Engineer: The target is a bacterial polymerase nucleotidyl transferase domain-containing protein: MTANDYKIARELKEMLASQTNLLDFRVFGSRARGDADTESDMDVFVEVESLTPEVKEKIHETTWAVGFKNFMVISPLIVSRFELEQTALRSSSIIRSITREGVTV

The starting nanobody, numbered sequentially rather than by an antibody scheme, is: QVQLQESGGGLVQAGGSLRLSCAASGRTDGIVAMGWFRQAPGKEREFVATVIYLSGLTVYADFVKGRFTLSRDNAKNMVYLQMNSLKPEDTAVYYCGALVRREDGNGLVPHAYWGQGTQVTVSS

Analyst: Every structure and binding effect here is a computed prediction, not a measurement.

Engineer: What happens with p.Val32His and p.Ala33Trp in CDR1, plus p.Thr50Phe in CDR2?

Analyst: Predicted affinity decreases sharply. Originally, Val32 rests on target Glu61 and Trp64, Ala33 meets target Phe68, and Thr50 grazes it. The variant has no reliable binding pose. Three larger side chains may overcrowd this surface, though none can be blamed individually.

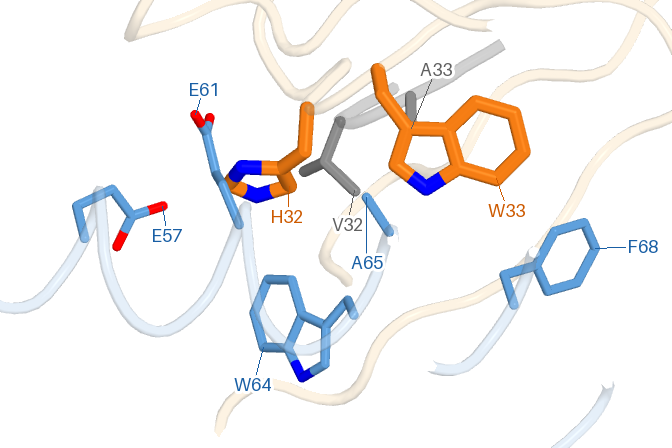
Mutations p.Val32His and p.Ala33Trp near target Glu61, Trp64 and Phe68, with old side chains gray, new ones orange and target residues blue. These views use one predicted model apiece and draw its polar contacts as dashes; the discussion ignores those that don't recur across predictions.

Engineer: And p.Leu108Pro in CDR3?

Analyst: It ranks better and becomes the current lead. Leucine only brushes target Trp64, whereas proline sits against both Trp64 and His60. Its compact ring suits aromatic surfaces and may also steady the loop.

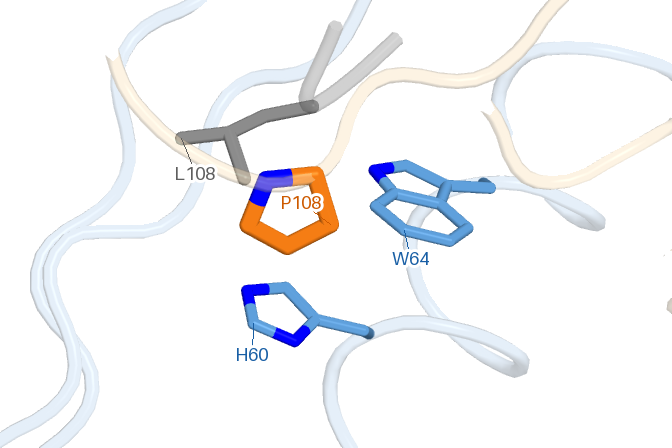
Mutation p.Leu108Pro beside target His60 and Trp64.

Engineer: What about p.Thr50Val with the CDR3 mutations p.Arg101Asn and p.Pro110Met?

Analyst: That ranks far worse than the current lead. Val50 makes fuller contact with target Phe68, and Met110 still meets target Trp64. However, the short, neutral Asn101 loses arginine's salt bridge to target Glu57 and hardly reaches Trp64, while the binder's contacts with target Glu61 rearrange. The lost bridge may contribute, but it isn't isolated.

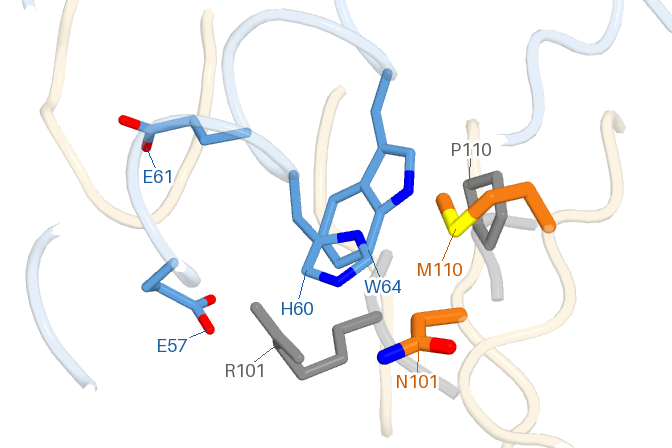
Mutations p.Arg101Asn and p.Pro110Met with target Glu57, His60, Glu61 and Trp64.

Engineer: How do p.Ile52Tyr and p.Tyr53Lys in CDR2 fare with p.Val109Phe in CDR3?

Analyst: There is a large decrease in predicted affinity. Tyr52 keeps isoleucine's contact with target Ala65 but loses Glu61, and Lys53 gives up tyrosine's faint touch on that glutamate. Phe109 reaches target Val73 and Ser75, yet binder Pro108 comes off target Trp64. The new contacts apparently don't compensate.

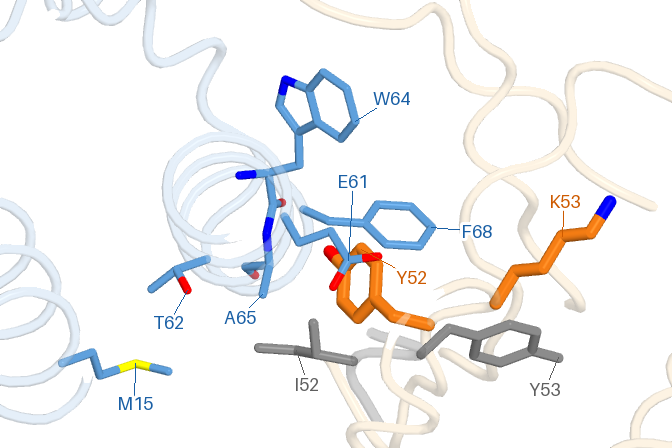
Mutations p.Ile52Tyr and p.Tyr53Lys near target Glu61, Thr62 and Ala65.

Engineer: Take p.Gly30Ser in CDR1, with p.Leu57Ile and p.Thr58Ile in CDR2.

Analyst: Predicted affinity increases, so all three carry forward in the current lead. Leu57 only skims target Met15 and Gln19, while Ile57 settles against Gln19, perhaps helped by its different branching. Binder positions 30 and 58 make no lasting target contact before or after, but could act through loop shape.

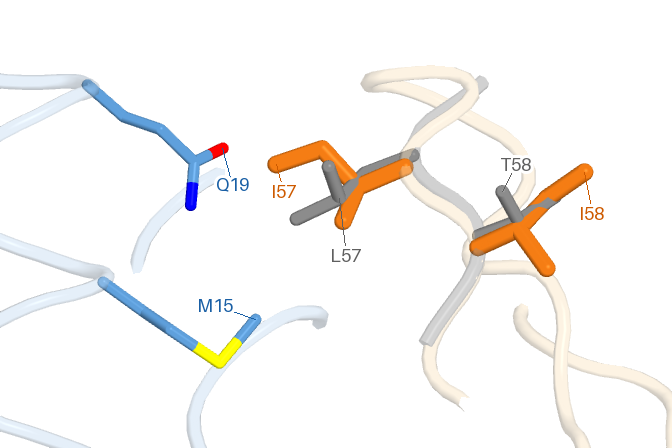
Mutations p.Leu57Ile and p.Thr58Ile with target Met15 and Gln19.

Engineer: What comes of p.Ser55Ala in CDR2, together with p.Pro108Gly and p.Val109Gly?

Analyst: The variant ranks worse. Ala55 grazes target Gln19 and Gly109 grazes target Trp64, much as their predecessors do. Gly108 loses proline's contacts with target His60 and Trp64, and adjacent glycines probably loosen the loop. Binder Arg101 gains a salt bridge to target Glu61 without rescuing the variant.

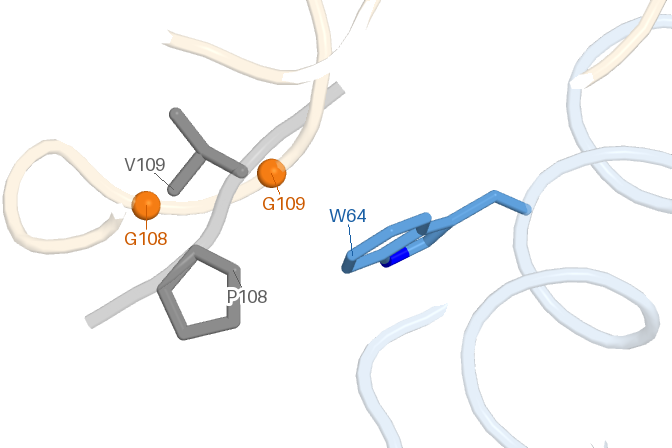
Mutations p.Pro108Gly and p.Val109Gly near target Trp64, with the old binder laid onto the new pose.

Engineer: And p.Asn106Gly, in CDR3?

Analyst: Predicted affinity is essentially unchanged, and the current lead stays. Neither residue keeps any hold on the target, which fits the lack of effect.

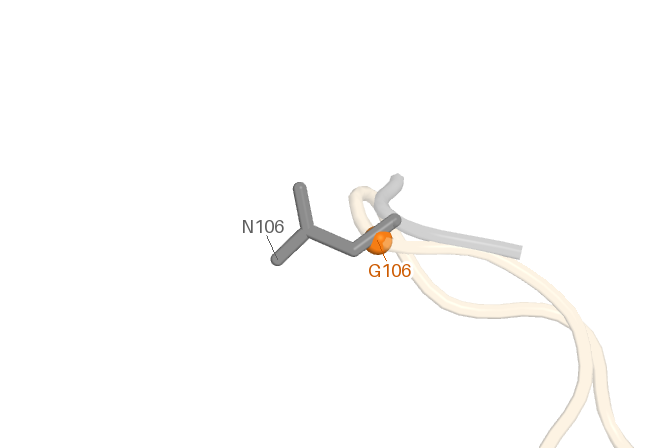
Mutation p.Asn106Gly, with no target residue close enough to draw.

Engineer: What does p.Leu54Arg do in CDR2?

Analyst: It ranks about level, so it isn't kept. Like leucine, arginine lies against target Glu57, Lys58 and Glu61. It adds salt bridges to both glutamates, but the backbone hydrogen bond to Glu61 disappears, as does binder Ile52's contact there. The gains and losses plausibly cancel.

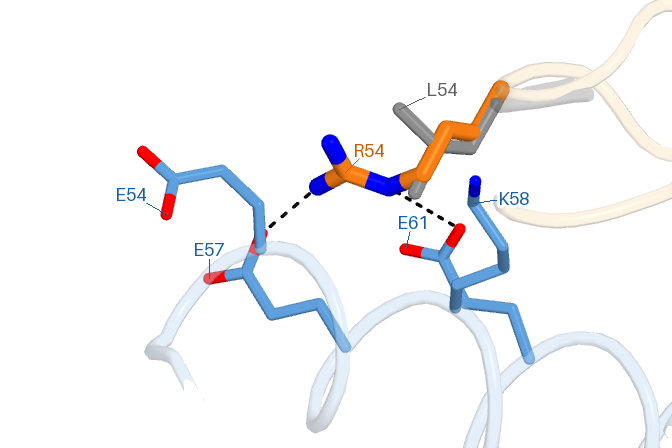
Mutation p.Leu54Arg among target Glu54, Glu57, Lys58 and Glu61.

Engineer: How about p.Leu99Tyr in CDR3?

Analyst: Predicted affinity decreases steeply. Both residues contact target Trp64 and Phe68, and binder Val32 and Ala33 even gain contacts there, so lost contacts don't explain it. A rigid ring with a polar hydroxyl may fit this hydrophobic site less well than leucine.

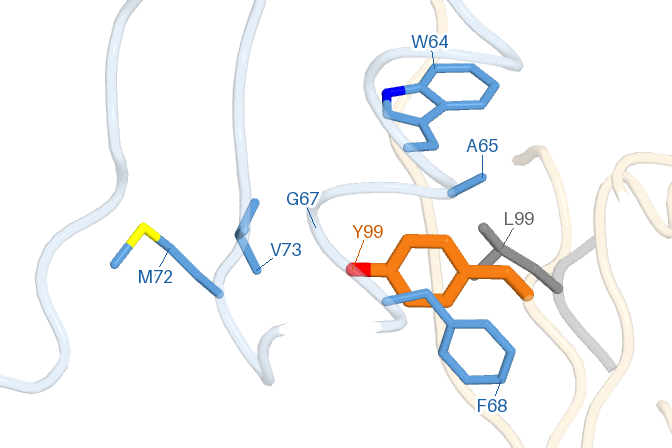
Mutation p.Leu99Tyr near target Trp64, Phe68 and Met72.

Engineer: Suppose we combine p.Ser55Lys, p.Pro108Thr and p.Pro110Thr.

Analyst: That ranks far worse, with no dependable pose. In the current lead, Ser55 lightly touches target Gln19, both prolines rest on target Trp64, and Pro108 also meets His60. Polar threonines could weaken that packing and relax the loop, though the lysine may contribute too.

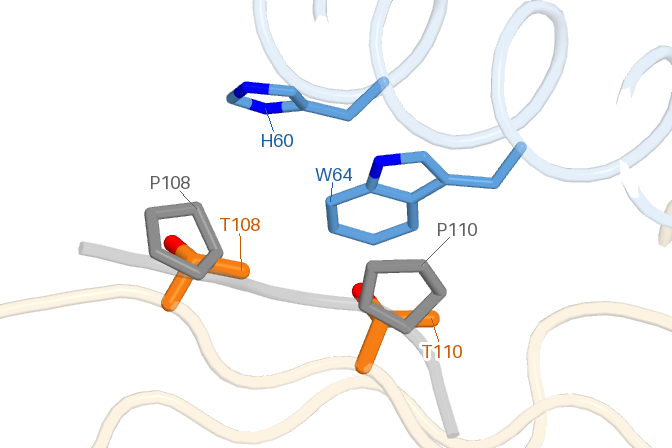
Mutations p.Pro110Thr and p.Pro108Thr near target His60 and Trp64, with the variant laid onto the earlier design's pose.

Engineer: What about the reversions p.Ser30Gly and p.Pro108Leu, plus p.His111Tyr in CDR3?

Analyst: Predicted affinity decreases greatly. Binder positions 30 and 111 stay clear of the target, while Leu108 keeps target Trp64 but loses His60. Elsewhere, binder Pro110, Leu54 and Ile57 lose target Trp64, Lys58 and Gln19, respectively, suggesting a shift across both loops. This agrees with the earlier preference for Pro108, although the other mutations may add to the loss.

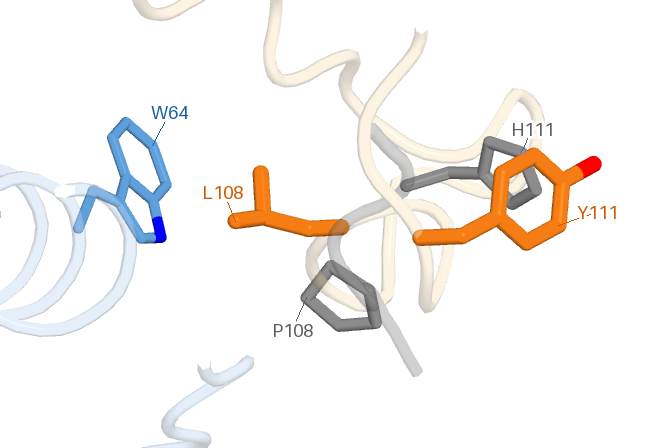
Mutations p.Pro108Leu and p.His111Tyr near target Trp64, with the old binder laid onto the new pose.

Engineer: And p.Ser55Gly alone?

Analyst: It ranks worse than the current lead. The faint contact with target Gln19 vanishes, and target Glu61 loses both binder Ile52's packing and Leu54's backbone hydrogen bond. Glycine may make CDR2 too flexible to hold those neighbors in place.

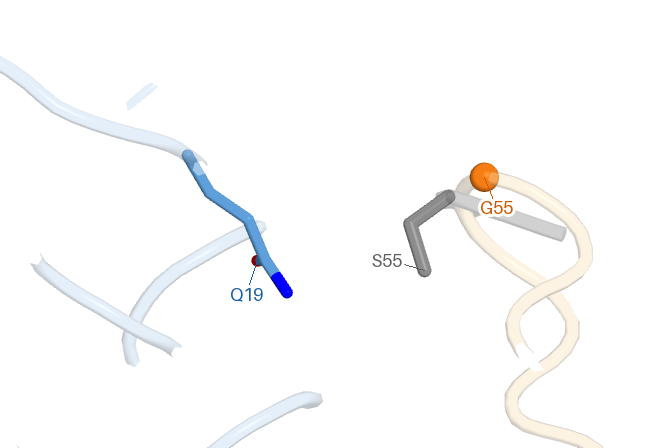
Mutation p.Ser55Gly near target Gln19.

Engineer: What is the effect of p.Pro108Tyr?

Analyst: A large decrease in predicted affinity. Tyrosine still meets target Trp64 and hydrogen-bonds to the backbone of target Ile74, but His60 is lost, and binder Pro110 leaves Trp64. Proline's contribution therefore seems to include positioning the loop.

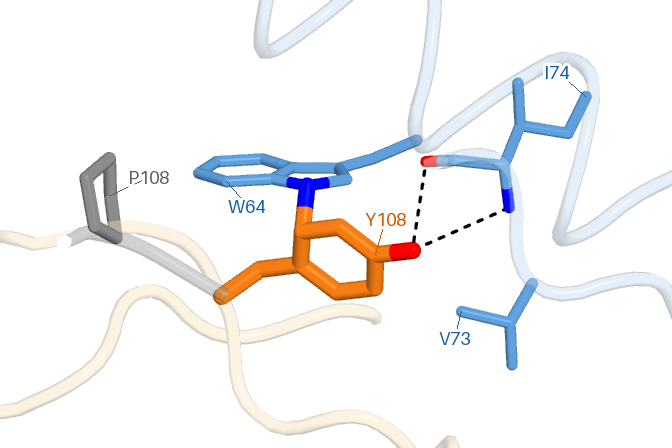
Mutation p.Pro108Tyr near target Trp64, Val73 and Ile74, with the old binder laid onto the new pose.

Engineer: How does the combination of p.Leu54Thr, p.Leu99Arg and p.Pro108Glu do?

Analyst: It ranks much worse. The shorter Thr54 hydrogen-bonds to target Glu61 but no longer reaches Glu57 or Lys58. Arg99 keeps target Trp64 and Phe68 and hydrogen-bonds to the backbone of Trp64 and Met72, while Glu108 retains Trp64 but loses His60. Placing two charges against an aromatic surface may cost more than the new bonds return.

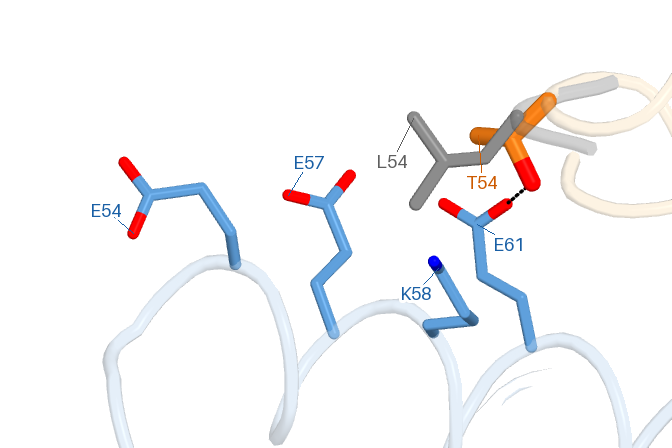
Mutation p.Leu54Thr beside target Glu54, Glu57, Lys58 and Glu61.

Engineer: And p.Arg101Tyr?

Analyst: Predicted affinity decreases sharply. Both side chains lie against target Trp64, so the contacts don't account for it. Arginine's salt bridges to target Glu57 and Glu61 come and go between models, but its positive charge probably suits that acidic patch, and tyrosine has none.

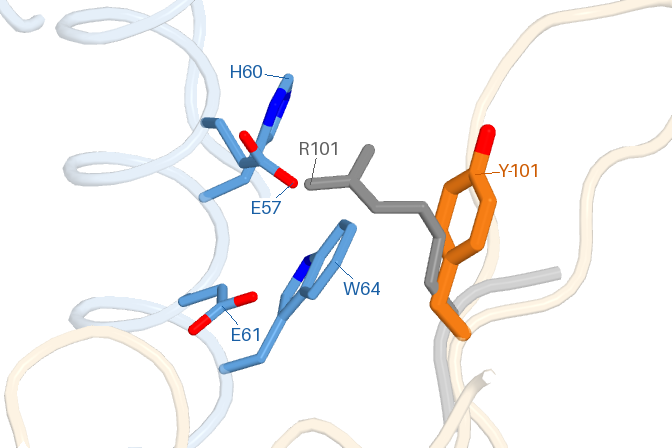
Mutation p.Arg101Tyr with target Glu57, His60, Glu61 and Trp64.

Engineer: What happens with p.Leu99Gly?

Analyst: The variant ranks far worse and finds no trustworthy pose. Removing the side chain that spans target Trp64 and Phe68 likely leaves a gap. Given the tyrosine result, this site appears to need a closely fitting hydrophobic shape.

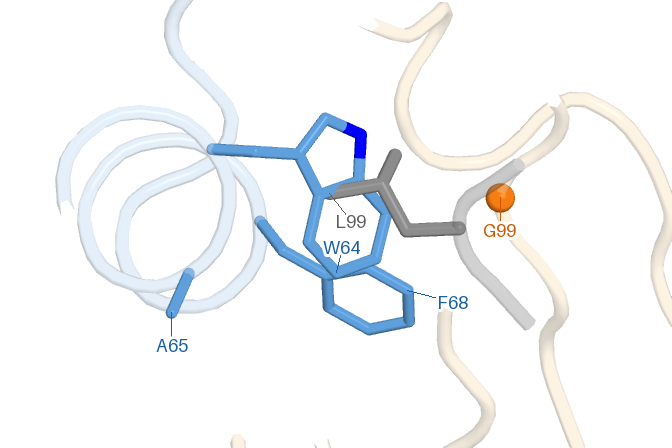
Mutation p.Leu99Gly beside target Trp64, Ala65 and Phe68.

Engineer: What about p.Ala33Val, p.Leu54Tyr and p.Ser55Thr?

Analyst: Predicted affinity increases, making this the current lead. Where Ala33 only grazes target Ala65, the slightly larger valine nestles against Ala65 and Phe68. Tyr54 preserves leucine's contacts and backbone hydrogen bond while extending to target Glu54. Thr55 lightly touches target Lys58 as well as Gln19. Binder Val32 gains target Trp64 and Ile52 gains Thr62, though Val59 loses Lys69. Fuller packing is a plausible cause, but no single mutation can take the credit.

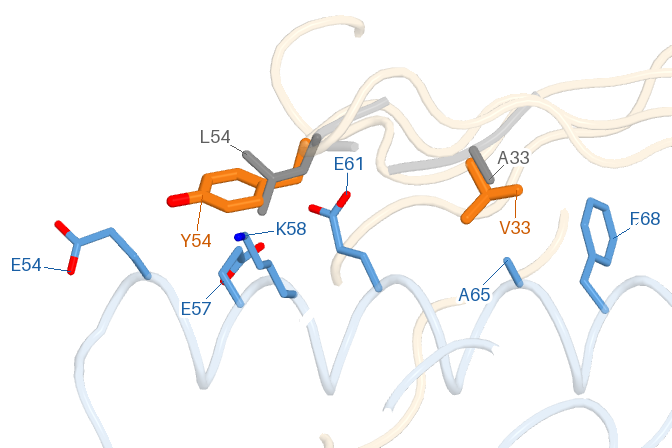
Mutations p.Leu54Tyr and p.Ala33Val along target Glu54, Glu57, Lys58, Glu61, Ala65 and Phe68.

Engineer: Which design is best overall?

Analyst: That one, which ranks far better than the start and has a confidently predicted interface. It carries p.Gly30Ser, p.Ala33Val, p.Leu54Tyr, p.Ser55Thr, p.Leu57Ile, p.Thr58Ile and p.Leu108Pro.

Its sequence is: QVQLQESGGGLVQAGGSLRLSCAASGRTDSIVVMGWFRQAPGKEREFVATVIYYTGIIVYADFVKGRFTLSRDNAKNMVYLQMNSLKPEDTAVYYCGALVRREDGNGPVPHAYWGQGTQVTVSS

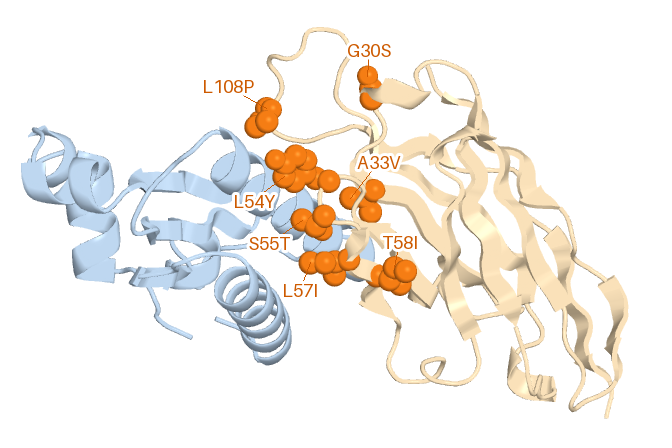
The whole final complex, with the target pale blue, the binder pale orange and side chains that differ from the start as orange spheres.

Engineer: So what does this target want from a binder?

Analyst: The predictions favor closely fitted hydrophobic side chains around the target's helical Trp64, Ala65 and Phe68, supplied by binder Val32, Val33, Ile52, Leu99 and Pro110. Proline is preferred at binder position 108, which in the final model makes a backbone hydrogen bond to target Trp64. Framework Phe37, Arg45, Phe47 and Trp114 cover target Phe68, Lys69 and Phe71, though their importance is untested.

Along the target's acidic stretch, the predictions favor binder Arg101 near Glu57, and a long or broad side chain at binder position 54 that retains the backbone hydrogen bond to Glu61. Serine or threonine at 55 and isoleucine at 57 suit the edge by target Gln19, though threonine and isoleucine each succeed only alongside other mutations.

They argue against glycine at binder positions 55 or 99, tyrosine at 99, 101 or 108, and, less certainly, charges against the aromatic patch or several bulky additions at once. Extra hydrogen bonds and salt bridges bring no predicted gain in these variants when existing packing is lost.